# Nanobody substitutions against holo-[acyl-carrier-protein] synthase

The target is holo-[acyl-carrier-protein] synthase from Pseudomonadota: MIYGIGVDIVEIARIKRAYERWGRRFAEKILGPTELEHFAVTRTPVRFLAMRFAAKEAVSKAFGTGFKQGVSPRQIEVRHNTAGKPALTFLGSVSEIAEHENIAASYLSMADEREYAIAYVVLEQLVVPS

The starting nanobody, numbered sequentially along its chain: QVQLVETGGGLVQAGGSLRLSCVASGGTFSNYFMGWFRQAPGKERDFVAGINDYGSYTYYQDSVKGRFTISRDNAKNTVYLQMNSLKPEDTAVYYCKANQAMASPGERWERVWGRGTLVTVSS

All structures and outcomes here come from computation, not measurement.

## The CDR3 and CDR2 loops

Q: What does W109V do in the nanobody's CDR3?

A: Predicted affinity is lower. In the parent sequence, the best design so far, Trp109 lies against the target's Phe90, Ala104, Ala105 and Ser106 and hydrogen-bonds to the backbone of Leu88 and Ala104. The mutant has no reliable modelled placement, perhaps because valine is too small to cover this patch.

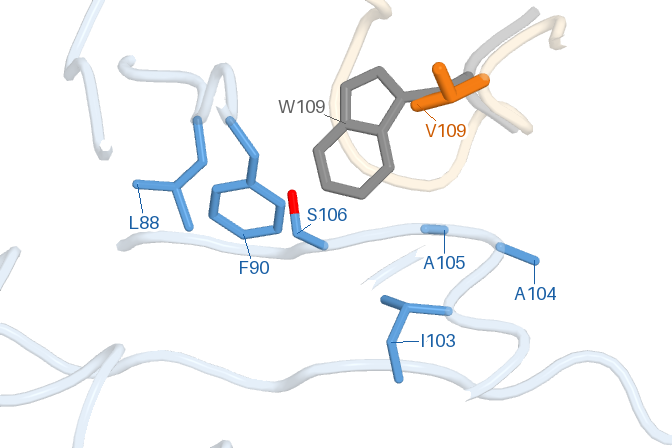
W109V, with the old side chain gray, the new one orange and target residues including Leu88, Phe90 and Ala104 blue. Throughout, dashed lines are the polar contacts of just the one model drawn; the text counts only contacts that most of the models share.

Q: How does nearby R111Y fare?

A: It is disfavored by the calculation. Arg111 rests against the target's Glu99 and hydrogen-bonds to its Ile103 backbone. Tyrosine leaves the binding geometry uncertain, and probably suits an acidic neighbor less well than positively charged arginine does.

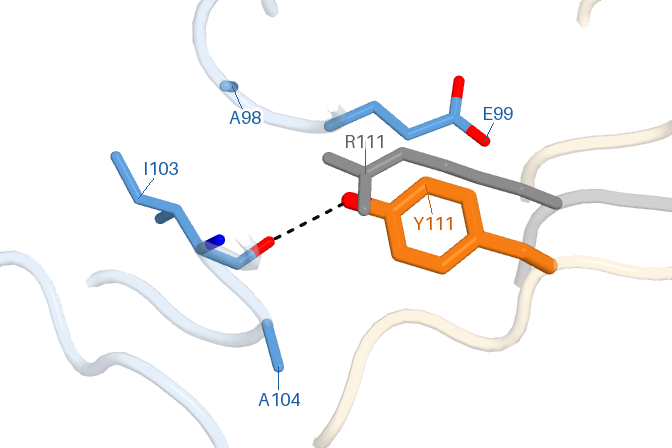
R111Y beside the target's Glu99 and Ile103.

Q: What about D53Q, in CDR2?

A: The modelled interaction gets weaker. Asp53 forms a salt bridge with the target's Arg79, while the mutant cannot be placed with confidence. Glutamine is both neutral and longer, so either difference could matter.

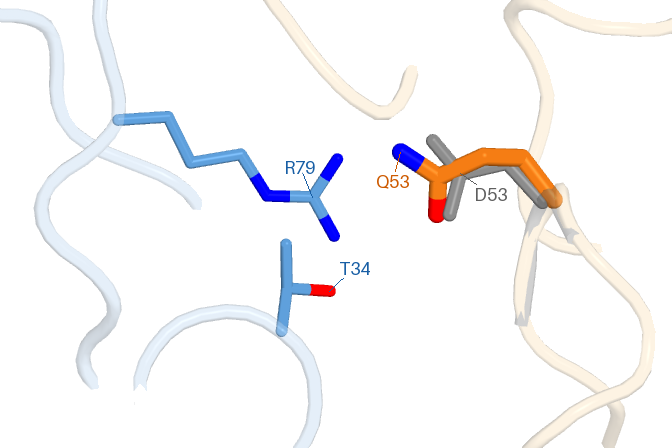
D53Q laid onto the earlier design's pose, near the target's Thr34 and Arg79.

Q: What follows from G106Q in CDR3?

A: Predicted affinity drops. Gly106 makes a backbone-to-backbone hydrogen bond with the target's Ser106. No dependable arrangement emerges with glutamine, whose side chain may crowd this close approach or restrict the loop's shape.

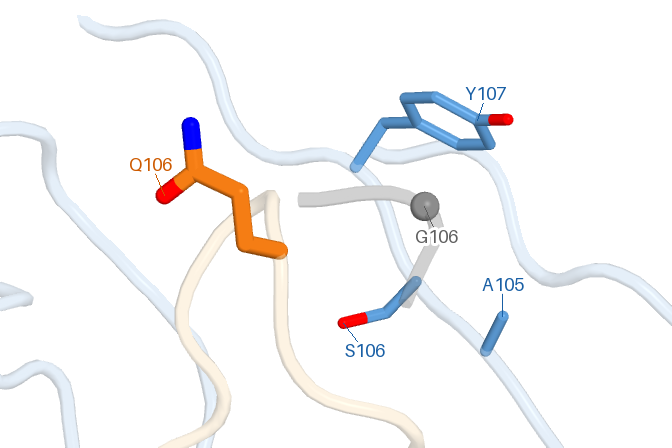
G106Q beside the target's Ala105, Ser106 and Tyr107.

Q: Back in CDR2, how does D53N compare?

A: The calculation disfavors it. Asparagine is about the size of aspartate but cannot form the salt bridge to the target's Arg79, and the complex is again uncertain. Together with D53Q, this suggests that the negative charge matters.

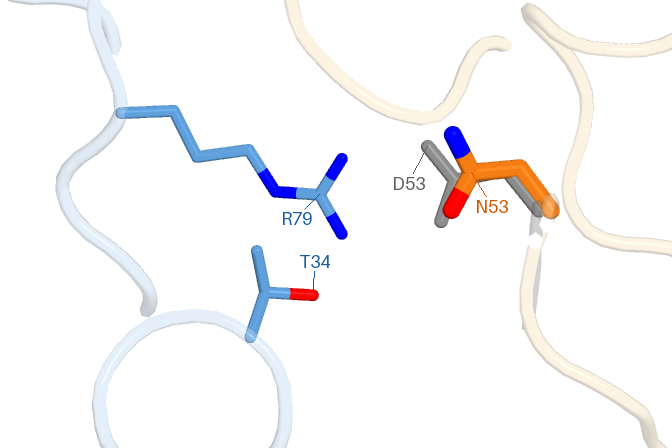
D53N laid onto the earlier design's pose, near the target's Thr34 and Arg79.

Q: What is the effect of N99I in CDR3?

A: The modelled interaction weakens. Asn99 hydrogen-bonds to the target's Ser95, which isoleucine's hydrocarbon side chain cannot do. That may explain why the mutant lacks a well-defined position on the target.

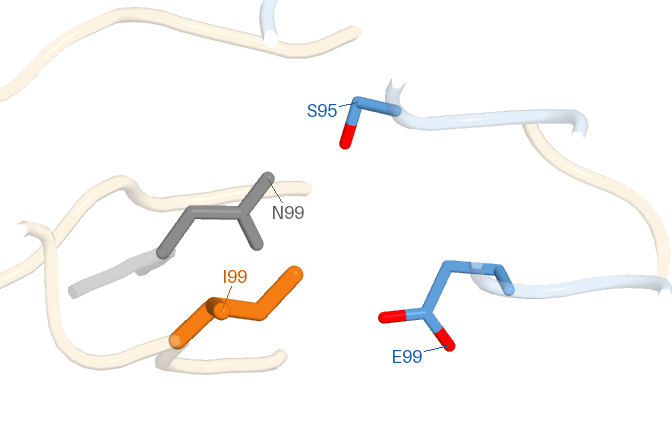
N99I near the target's Ser95 and Glu99.

Q: And S104L, further along the loop?

A: Predicted affinity is lower. Ser104 hydrogen-bonds to the target's Asn81, whereas leucine yields no trustworthy complex. A small polar group seems to fit beside this amide better than a bulky nonpolar one.

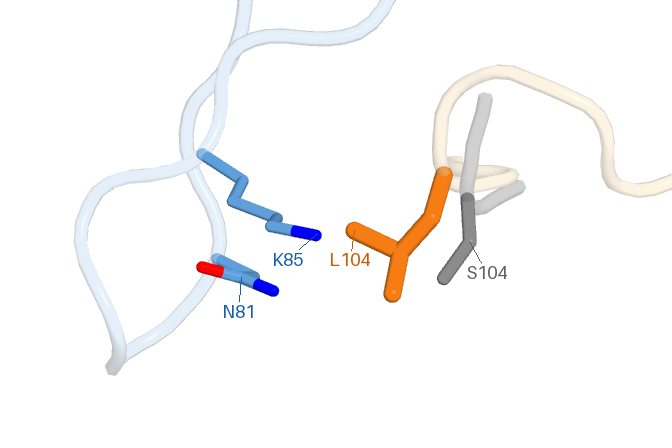
S104L near the target's Asn81 and Lys85.

Q: What happens with W109R in CDR3?

A: This mutant is disfavored by the calculation, and its placement is unclear. Arginine is long, but its flexible, charged side chain is probably a poor stand-in for a flat ring system against the target's Phe90 and Ala105.

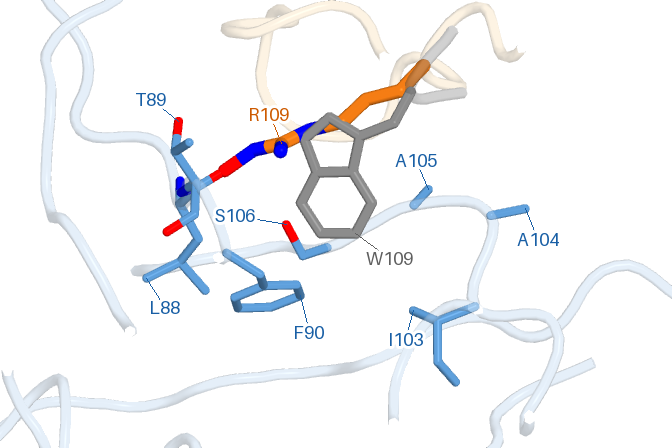
W109R among the target's Leu88, Phe90 and Ala105.

Q: How does W109M do at the same position?

A: Modelled binding is weaker, with no convincing geometry. Methionine is hydrophobic, so greasiness alone appears insufficient to replace tryptophan's broad packing and its hydrogen bond to the target's Leu88. The starting nanobody remains the parent sequence.

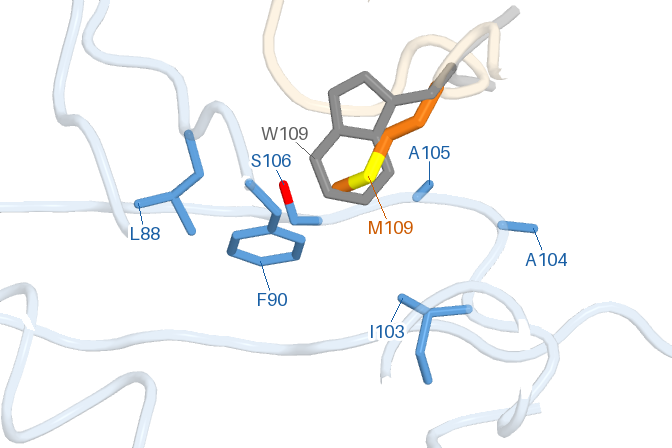
W109M among the target's Leu88, Phe90 and Ala104.

## CDR1 and the middle of CDR3

Q: What does F33S do in CDR1?

A: Predicted affinity is higher, and this mutant becomes the parent sequence. Phe33 sits against the target's Arg79, Thr89 and Leu91, while serine makes no lasting contact. However, the nanobody's Tyr54, Tyr57 and Tyr59 gain contacts with the target's Thr34, Leu91 and Gly92, respectively. Removing the bulky ring may let CDR2 settle closer.

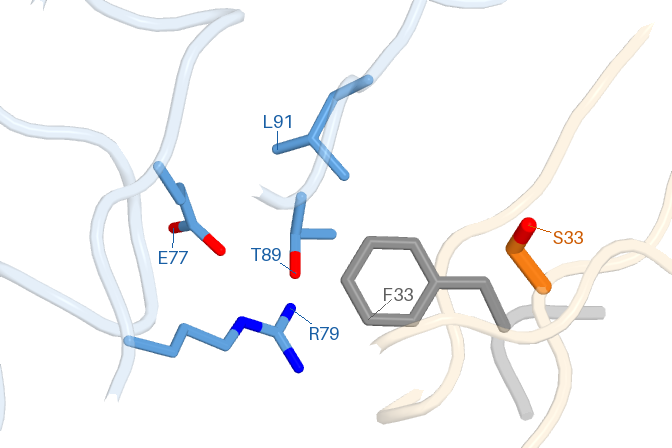
F33S near the target's Arg79, Thr89 and Leu91.

Q: How does P105N in CDR3 fare on that background?

A: The modelled interaction gets stronger, and the substitution is kept. Pro105 only grazes the target, but Asn105 lies against the target's Tyr107 and hydrogen-bonds to its Leu108 backbone. The target's Leu88 also gains a backbone hydrogen bond with the nanobody's Ala103 and packing from Trp109, although the nanobody's Arg108 loses contact with the target's Leu126. Both the new amide and release from proline's rigid ring could contribute.

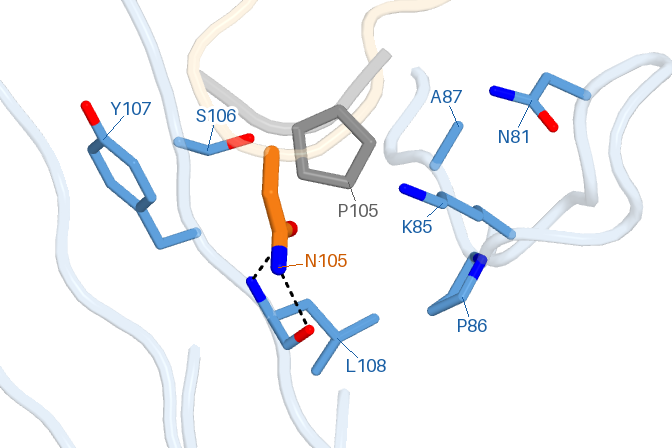
P105N beside the target's Ser106, Tyr107 and Leu108.

## The CDR2 tyrosines

Q: What comes of Y59L?

A: The calculation disfavors it. Tyr59 rests on the target's Gly92, which leucine only brushes, and the nanobody's framework residue Phe47 loses contact with the target's Glu96. A flat ring probably covers the exposed backbone at a glycine better than a branched side chain can.

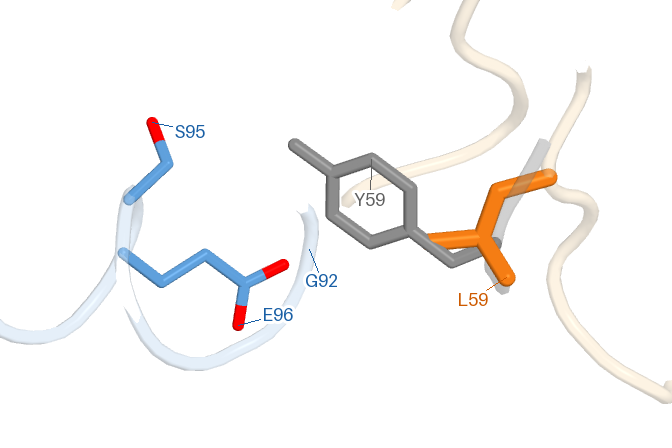
Y59L near the target's Gly92 and Glu96.

Q: What about Y57I?

A: Predicted affinity falls. Tyr57 spans the target's Pro33 and Leu91, while isoleucine retains only Pro33. The ring's reach seems necessary to join these nonpolar surfaces.

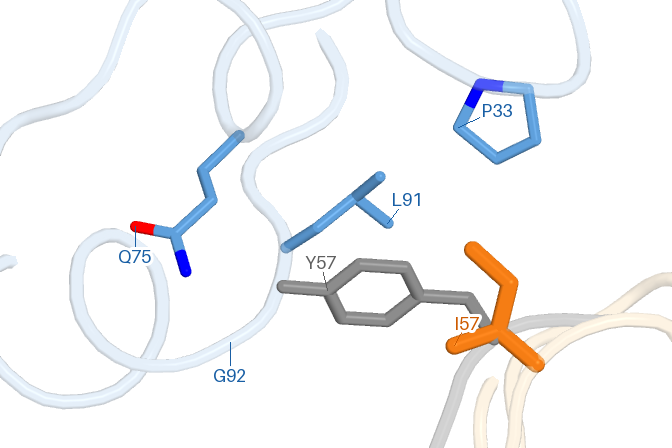
Y57I near the target's Pro33 and Leu91.

## CDR3 along the target's strands

Q: How does N105W compare with the parent sequence?

A: The modelled interaction is weaker. Trp105 makes a backbone hydrogen bond with the target's Ser106 but gives up asparagine's contacts with Tyr107 and Leu108. Since asparagine outperforms both proline and tryptophan, a compact polar side chain appears to suit this spot.

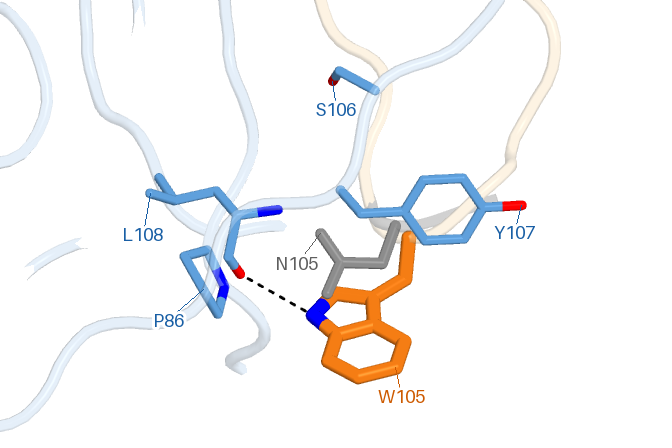
N105W beside the target's Ser106, Tyr107 and Leu108.

Q: What does R108K change?

A: Predicted affinity is about the same, so arginine stays. Arg108 only skims the target's Ala104 and Leu126, and lysine skims just Ala104. The nanobody's Trp109 also loses its packing against the target's Ser106. Keeping the charge at a lightly engaged position may explain the tolerance.

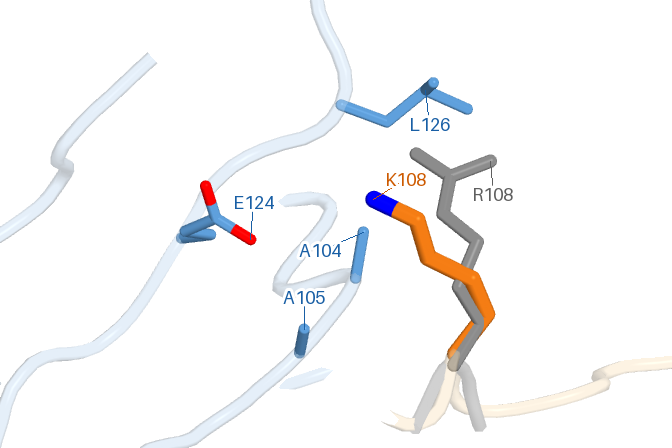
R108K near the target's Ala104, Glu124 and Leu126.

Q: What is the result of A103K?

A: Predicted affinity is far higher, and the substitution joins the parent sequence. Lys103 keeps alanine's backbone hydrogen bond with the target's Leu88 and adds packing against that residue. The nanobody's Trp109 trades contact with Leu88 for the target's Ala98 and Ile103, and its Tyr59 gains the target's Glu96. Lysine forms no salt bridge, so the benefit may come from its long hydrocarbon stem and the repacking around it.

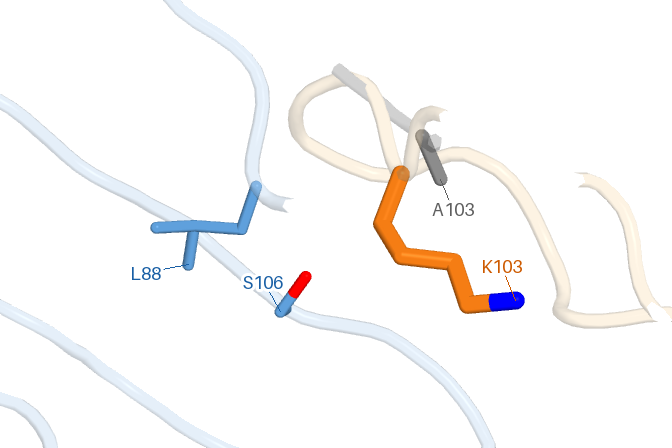
A103K beside the target's Leu88 and Ser106.

Q: How does neighboring M102I fare?

A: The modelled interaction is essentially unchanged, and methionine is retained. Both side chains contact the target's Arg79 and Asn81, but only methionine reaches Ala87. The nanobody's Tyr57 and Tyr59 also lose contact with the target's Gly92 and Glu96, respectively. The contacts do not explain why these losses cost so little.

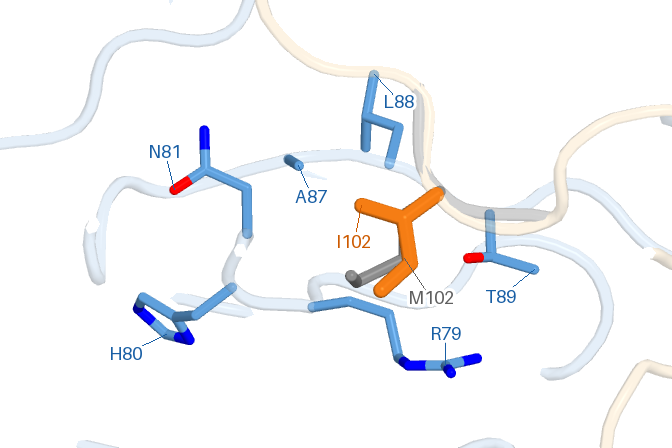
M102I near the target's Arg79, Asn81 and Ala87.

Q: What does W109Y do?

A: It is strongly disfavored by the calculation. Trp109 now touches the target's Phe90, Ala98 and the stretch from Ile103 to Ser106. Tyrosine keeps only the packing and backbone hydrogen bond with Ala104, and the nanobody's Lys103 loses its packing against the target's Leu88. A single aromatic ring seems too small for the site.

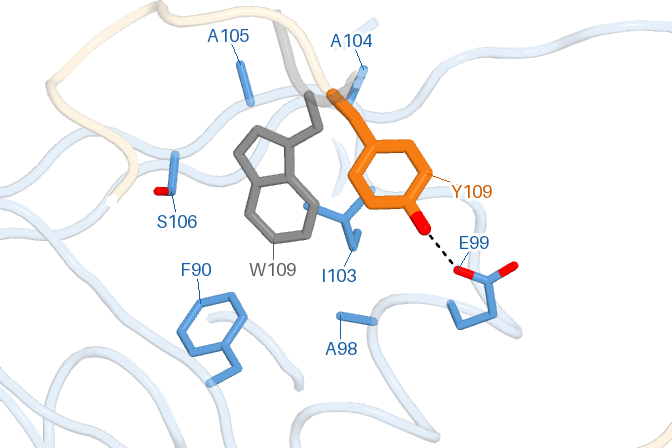
W109Y among the target's Phe90, Ala98, Ile103 and Ala104.

## The whole interface

The best design carries F33S, P105N and A103K, and its predicted affinity is far higher than that of the starting nanobody, with a confidently modelled interface.

Its sequence: QVQLVETGGGLVQAGGSLRLSCVASGGTFSNYSMGWFRQAPGKERDFVAGINDYGSYTYYQDSVKGRFTISRDNAKNTVYLQMNSLKPEDTAVYYCKANQAMKSNGERWERVWGRGTLVTVSS

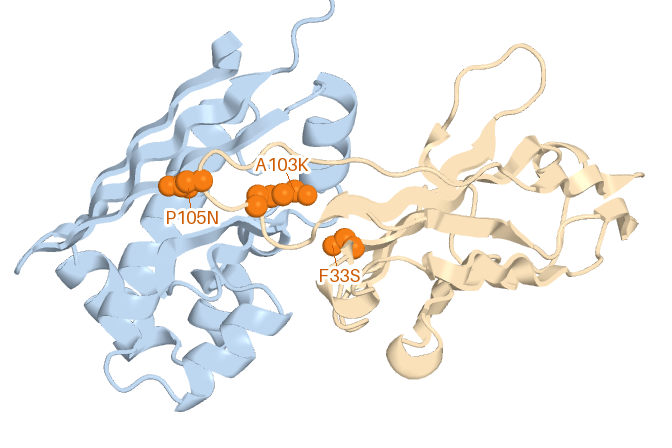
The final complex, with the target pale blue, the nanobody pale orange and side chains that differ from the start as orange spheres.

The predictions favor a CDR3 that hydrogen-bonds to the target's strands through its backbone, with Trp109 covering the patch around the target's Phe90 and Ala104. Valine, arginine, methionine and tyrosine all fall short there. In the same loop, they favor a long side chain at Lys103, compact polar ones at Ser104 and Asn105, and none at Gly106. Asn99 is preferred to isoleucine in the starting design, though its hydrogen bond is not among the final contacts.

Around this core, the modelled binder pairs Asp53 with the target's Arg79, Lys97 and Arg111 with its Glu99, and Arg108 with its Glu124. The CDR2 rings Tyr57 and Tyr59 cover the target's Pro33, Leu91, Gly92 and Glu96, while binder positions 102 and 108 tolerate the conservative substitutions tried.

The calculations argue against neutralizing Asp53 or Arg111, shrinking Trp109, making Tyr57 or Tyr59 aliphatic, or placing bulky side chains at binder positions 104 to 106. They also prefer serine to phenylalanine at binder position 33, where giving up direct contacts appears to let neighboring residues make better ones.